Client: The target is a cyanobacterial HMA domain-containing protein: MTLTLKVPKMACSACVNTITQAIRSVDTNATVQAEPKTKLVNIETQASATAIKEALASVGYPAA

The starting nanobody is: QVQLVESGGGLVQAGGSLRLSCAASGFTSPINLQGWYRQAPGKQRELVAAIFSTGFPVYADFVEGRFTISRGNAKNTVYLQMNSLSVEDTAVYYCATWTVTSRYHVSLYWGQGTQVTVSS

Predicted structure:
Amino acid sequence: MTLTLKVPKMACSACVNTITQAIRSVDTNATVQAEPKTKLVNIETQASATAIKEALASVGYPAA
Amino acid sequence: QVQLVESGGGLVQAGGSLRLSCAASGFTSPINLQGWYRQAPGKQRELVAAIFSTGFPVYADFVEGRFTISRGNAKNTVYLQMNSLSVEDTAVYYCATWTVTSRYHVSLYWGQGTQVTVSS
Repeated sequence: MTLTLKVPKMACSACVNTITQAIRSVDTNATVQAEPKTKLVNIETQASATAIKEALASVGYPAA
Repeated sequence: QVQLVESGGGLVQAGGSLRLSCAASGFTSPINLQGWYRQAPGKQRELVAAIFSTGFPVYADFVEGRFTISRGNAKNTVYLQMNSLSVEDTAVYYCATWTVTSRYHVSLYWGQGTQVTVSS
């Protein structure tokens, strides 16, 4: 499925790497496109939105 | 059985250093993230530092370069080197691990916590 989440704390490339690794730790086959300028993360994954949001919160980047 | 064993907490004067360690055992799935959270009285538990299985570290903003997370030579062991401690760092520090134990089922495990007290 395709998810678009806003991650307000995403400000730089290190944030993008953290966000991407958190998502791929749930689904290693996930496609992740994170853009710090818009704070938007586009995700293609088989995991639930709940699992993805919990993963992001766990590493300090909760989705809005 | 899954076990998380924390050590290294204690009393330290402001400006001092402590090194926390956490050994995780009993996991049947790969650990995806291992790290440290803390909780001061009356406050919410908050991330301090974590390290992904890839070796990439994450630090909370309040760390400000004072703490370093690292992996030990033993698998599933992490260390938190805490330097330049201040009274605001006083909290119970919990080791945590994060695994995917089934297809897309995430499990988060906590240690019992170790007290860090920073006196002025």

Consultant: All structures and outcomes here are computed rather than measured, with each shift in binding reflecting how a structure prediction model rates that variant's interface.

Client: Numbering each chain sequentially, what do L33I in the binder's CDR1 and W98L in CDR3 do?

Consultant: Predicted affinity increases, and this candidate becomes the baseline. Leu33 only grazes the target's Val59, whereas Ile33 rests against both Ser25 and Val59. Leu98 keeps the tryptophan's contact with target Ala55 but gives up Ser25 and Val26. Elsewhere, binder Tyr37 gains packing against Ser58, and binder Val106 against Glu54. The pair may fit the target's helices more closely, though neither change can be credited alone.

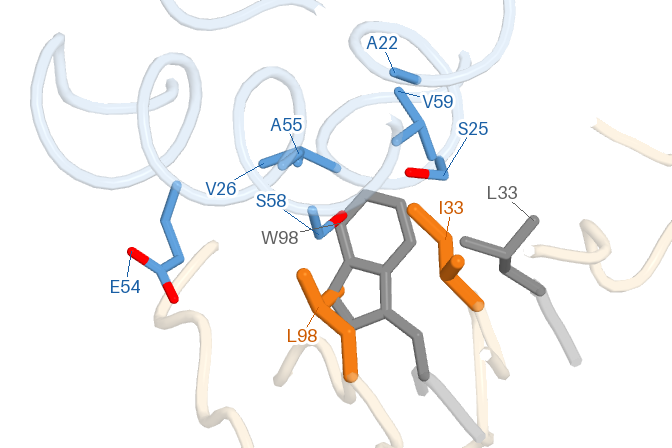
W98L and L33I near target Ser25, Val26, Ala55 and Val59, with old side chains gray, new ones orange and target residues blue. These views use one predicted model apiece and draw its polar contacts as dashes; the text follows the consensus of the predictions, so the two can differ.

Client: What about I33L with V58Y in CDR2?

Consultant: That scores far below the baseline. Ile33 normally meets target Ser25 and Val59, and Val58 meets target Thr18, but this candidate cannot be placed reliably. Tyrosine may be too bulky beside Thr18.

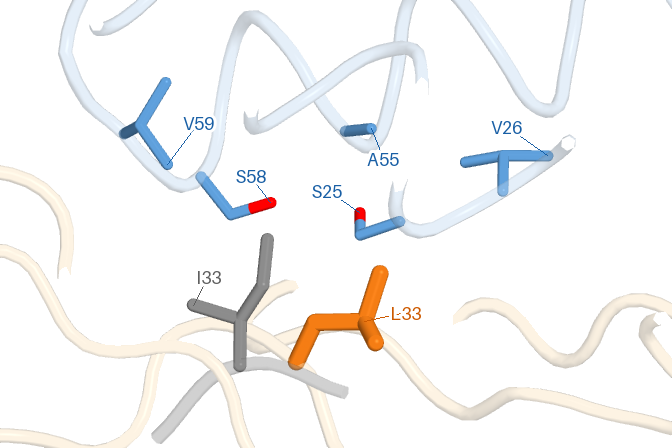
I33L beside target Ser25 and Val59.

Client: And F52Y, in CDR2?

Consultant: It is predicted to be very harmful. Phe52 lies against the target's helical Thr18, Gln21, Ala22 and Val59, while the tyrosine version yields no trustworthy complex. The only addition is a hydroxyl, so I infer that this patch lacks room or a polar partner for it.

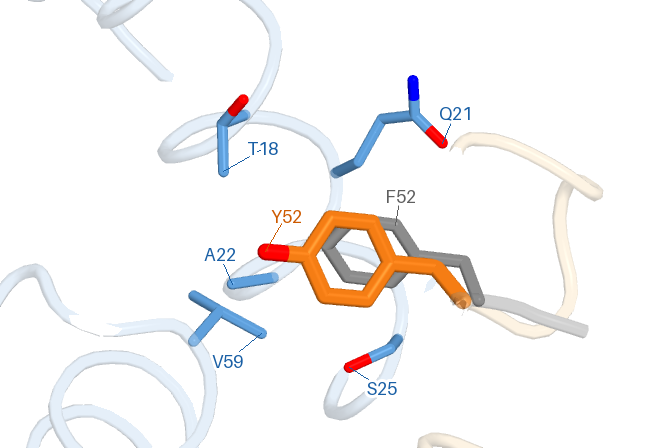
F52Y laid onto the baseline's pose, among target Thr18, Gln21, Ala22 and Val59.

Client: How does A50M, also in CDR2, fare?

Consultant: Predicted affinity drops sharply. Ala50 just brushes target Ser58 and Val59, and with methionine the binding arrangement becomes uncertain. The gap there is probably too small for a long side chain.

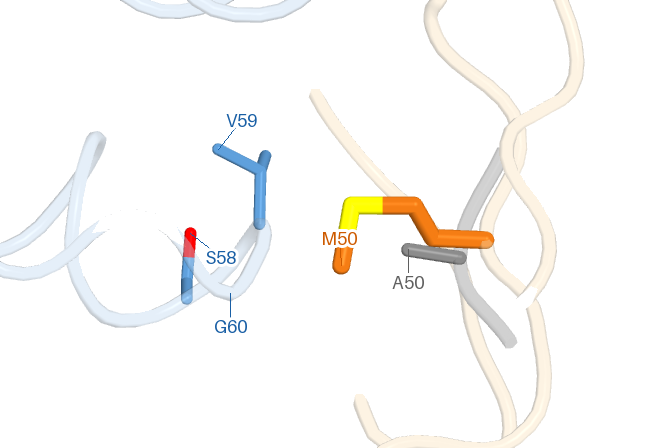
A50M beside target Ser58, Val59 and Gly60.

Client: Suppose I33L comes with Y104L in CDR3?

Consultant: The pair is predicted to be harmless but no better, so the baseline stays. Leu33 keeps target Val59 and loses Ser25, while binder Phe52 picks up Ser25 and releases Thr18. Leu104 loses the tyrosine's contact with target Val26 but retains the loop residues Asp27, Gln46 and Ala47, suggesting that they don't require an aromatic partner.

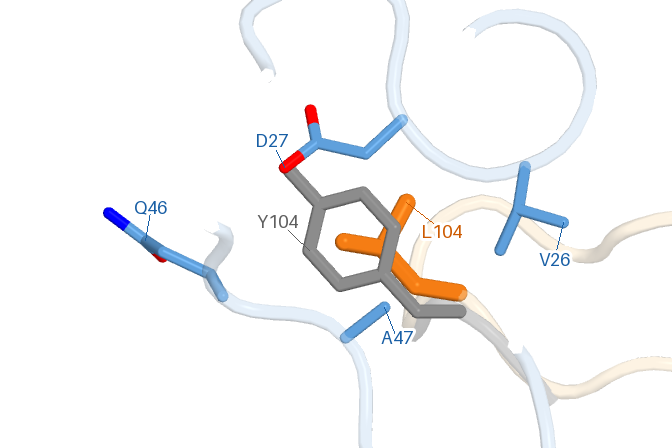
Y104L beside target Val26, Asp27, Gln46 and Ala47.

Client: What happens with T54H in CDR2 and V106F in CDR3?

Consultant: They are predicted to diminish binding. His54 hydrogen-bonds to target Gln21, just as threonine does. Phe106 keeps target Ala51 and Glu54 but trades Val26 for Thr50. Losing that nonpolar partner could matter, although the histidine may also contribute.

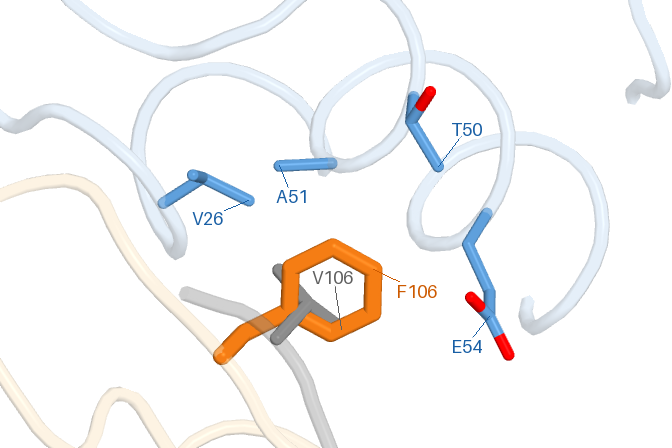
V106F among target Val26, Thr50, Ala51 and Glu54.

Client: And F56V in CDR2 together with Y104L?

Consultant: This candidate scores above the baseline and replaces it. Val56 touches target Gln21 more lightly than phenylalanine does, and Leu104 again holds the target's loop residues without Val26. In the binder's framework, Leu47 gains target Gly60, while binder Thr54 loses its hydrogen bond to Gln21. These contacts, mostly losses, don't readily explain the gain.

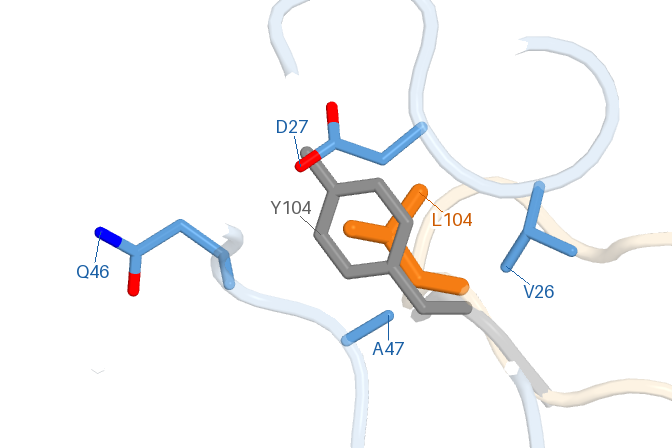
Y104L facing target Val26, Asp27, Gln46 and Ala47.

Client: What does N32P do in CDR1?

Consultant: Predicted affinity is essentially unchanged, and asparagine stays. Asn32 hydrogen-bonds to the backbone of target Ser25, whereas proline simply leans on that residue, and binder Leu47 loses Gly60. Packing seems able to stand in for the hydrogen bond.

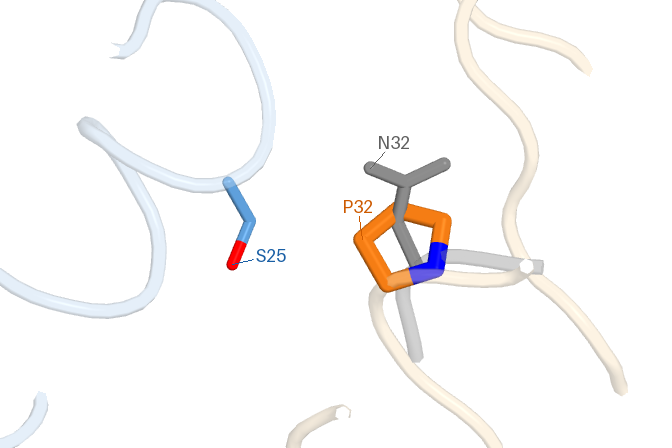
N32P beside target Ser25.

Client: How about I33G with V58T?

Consultant: The combination scores far lower, with no dependable placement on the target. Glycine removes the side chain that meets target Ser25 and Val59, and threonine puts a hydroxyl where valine offers a methyl near target Thr18. Either loss of nonpolar surface could be responsible.

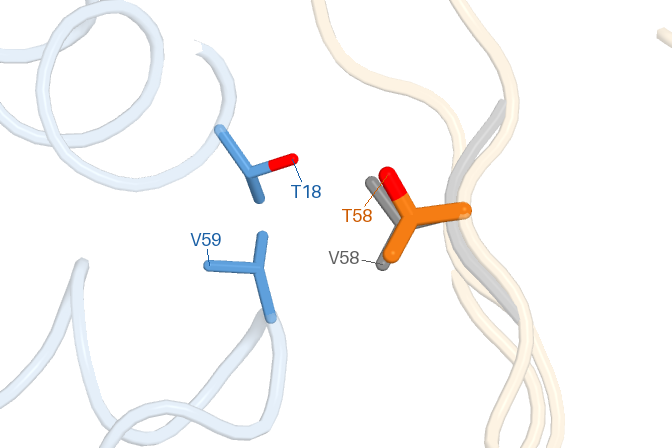
V58T laid onto the baseline's pose, near target Thr18 and Val59.

Client: And F52W with L104T?

Consultant: Modelled binding falls steeply, and the complex is too uncertain to read new contacts from. Tryptophan may overfill the phenylalanine's site around target Ala22 and Val59, while threonine offers less surface to target Asp27, Gln46 and Ala47. Their effects can't be separated.

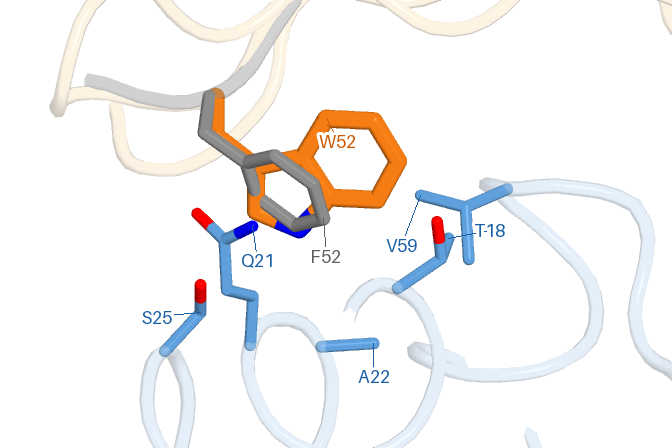
F52W laid onto the baseline's pose, among target Thr18, Gln21, Ala22 and Val59.

Client: What about F52I alone?

Consultant: It is predicted to diminish binding greatly. Ile52 still reaches target Gln21, Ala22 and Val59, but not Thr18. Other binder residues adjust: Ile33 trades Ser25 for Ala55, Thr54 meets Gln21, and Leu47 loses Gly60. Being hydrophobic is apparently insufficient here, and the flat ring's shape probably matters.

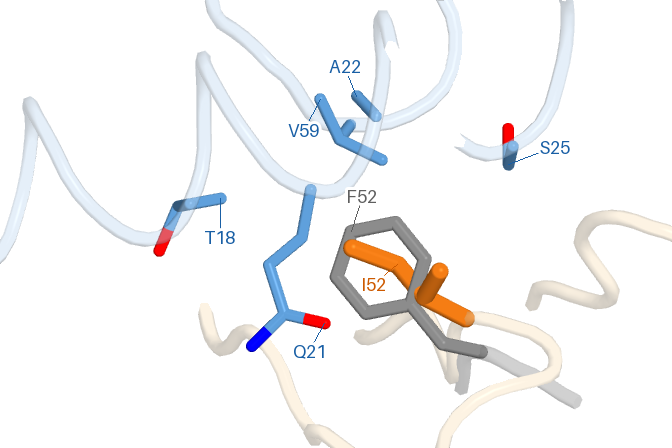
F52I among target Thr18, Gln21, Ala22 and Val59.

Client: How does N32A compare?

Consultant: It is predicted to be helpful, and joins the baseline. Alanine replaces the hydrogen bond to target Ser25 with simple packing, while binder Ile33 loses Ser25 and binder Leu98 loses Ala55. As a lone change, it earns the credit. A methyl group may sit against this helix more easily than an amide or a proline ring.

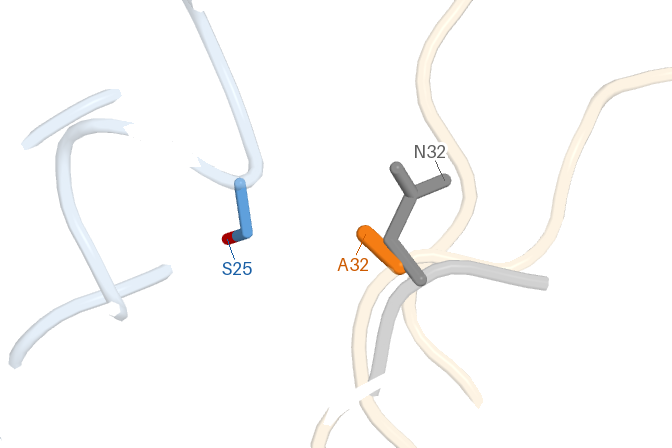
N32A beside target Ser25.

Client: What of S29D and I33L, both in CDR1?

Consultant: They score level with the baseline and aren't kept. Position 29 makes no lasting target contact as either residue. Leu33 retains target Val59 and adds Ser58, while binder Leu98 moves from Glu54 to Ala55, apparently an even exchange.

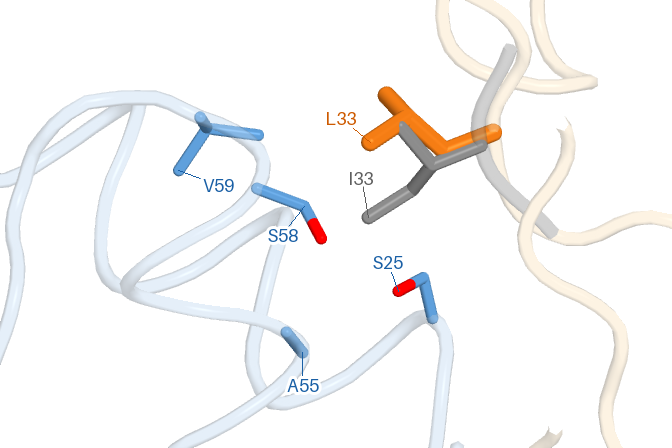
I33L near target Ser25, Ala55, Ser58 and Val59.

Client: And A32G with F52L?

Consultant: Predicted affinity decreases a great deal. Gly32 hardly reaches target Ser25, and Leu52 keeps only target Gln21, losing Ala22 and Val59. Binder Ile33 gains Ala22 and Ser25 without making up the difference. Losing the ring is a plausible cause, given F52I, but glycine may also loosen CDR1.

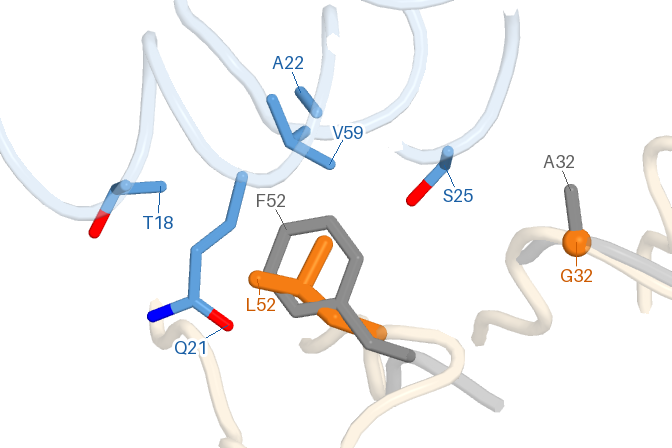
F52L and A32G near target Gln21, Ala22, Ser25 and Val59.

Client: What does H105R do in CDR3?

Consultant: It is predicted to be neutral, so histidine stays. Neither side chain engages the target steadily, which may be why the swap is tolerated. Binder Leu98 and Leu108 gain contacts with target Ala55 and Glu54, respectively, to no evident benefit.

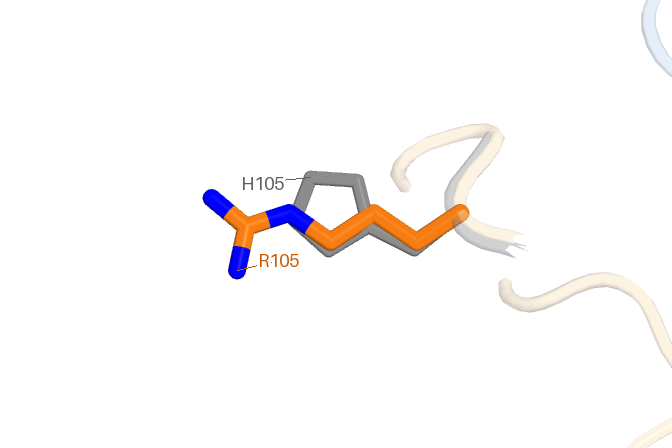
H105R, with no target residue close enough to be drawn.

Client: What does F52Y do on the current baseline?

Consultant: It is again predicted to be very harmful. Phe52 here covers target Gln21, Ala22 and Val59, and with tyrosine no convincing arrangement emerges. The hydroxyl seems just as unwelcome despite the intervening changes at binder positions 32, 56 and 104.

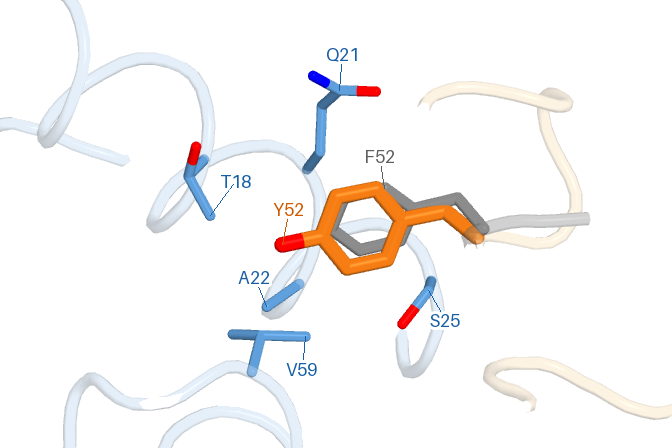
F52Y laid onto the baseline's pose, near target Gln21, Ala22 and Val59.

Client: How about A32L with L108Y in CDR3?

Consultant: This candidate lands far below the baseline. Leu32 extends beyond target Ser25 to Val26, which binder Val100 loses. Tyr108 swaps a faint touch on target Glu54 for contact with Ser58, and binder Leu98 gains Ala55. The larger residue at 32 may displace Val100, but the tyrosine could also be at fault.

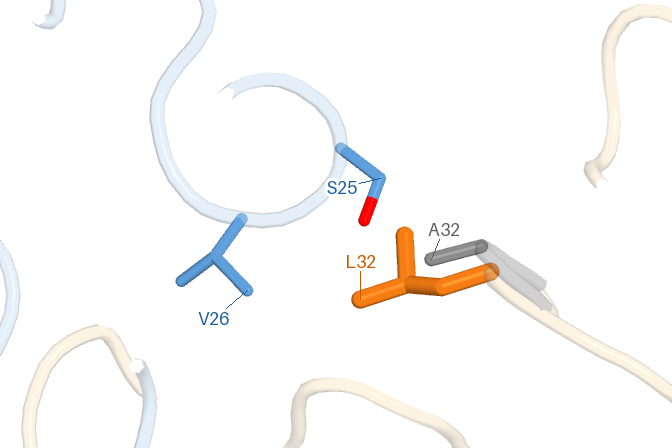
A32L beside target Ser25 and Val26.

Client: And I33L with S107D in CDR3?

Consultant: Predicted affinity decreases drastically. The binder shifts on the target, Leu33 leaves Val59 and only skims Ser25 and Val26, and binder Leu98 loses Glu54. Since I33L is tolerated in some other pairings, suspicion falls on the aspartate. Position 107 has no stable target contact before or after, so any effect is probably indirect, perhaps through its charge or the shape of CDR3.

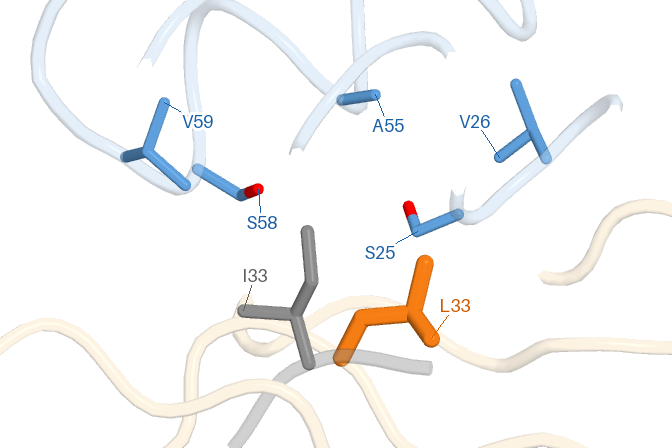
I33L near target Ser25, Val26 and Val59.

Client: Which candidate is best overall?

Consultant: The one carrying N32A, L33I, F56V, W98L and Y104L. It scores far above the starting nanobody, and its interface is predicted with confidence.

Its sequence is: QVQLVESGGGLVQAGGSLRLSCAASGFTSPIAIQGWYRQAPGKQRELVAAIFSTGVPVYADFVEGRFTISRGNAKNTVYLQMNSLSVEDTAVYYCATLTVTSRLHVSLYWGQGTQVTVSS

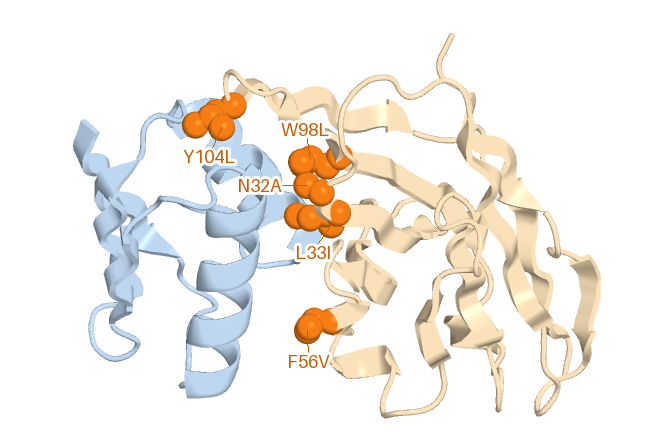
The whole final complex, with the target pale blue, the binder pale orange and the side chains that differ from the start as orange spheres.

Client: So what does this target want from a binder?

Consultant: The predictions favor closely fitted, mostly nonpolar side chains against its helices. The clearest preference is phenylalanine at binder position 52, over target Gln21, Ala22 and Val59. Around it, they favor a small alanine at 32 against Ser25, isoleucine at 33 against Val59, with leucine sometimes tolerated, and valines at 56 and 58 against Gln21 and Thr18. The binder's framework contributes too, with Tyr37 hydrogen-bonding to the backbone of target Ser58 and Leu47 covering Val59 and Gly60, though neither is varied here.

In CDR3, the favored set is aliphatic: Leu98 on target Glu54, Val100 on Val26, Leu104 on Asp27, Gln46 and Ala47, and Val106 on Val26, Ala51 and Glu54.

The predictions argue against replacing binder Phe52, even with tyrosine, and against a long side chain at 50. Less certainly, because these changes come in pairs, they disfavor extra bulk at 32, 54, 58, 106 or 108, glycine at 32 or 33, threonine at 58 or 104, and aspartate at 107.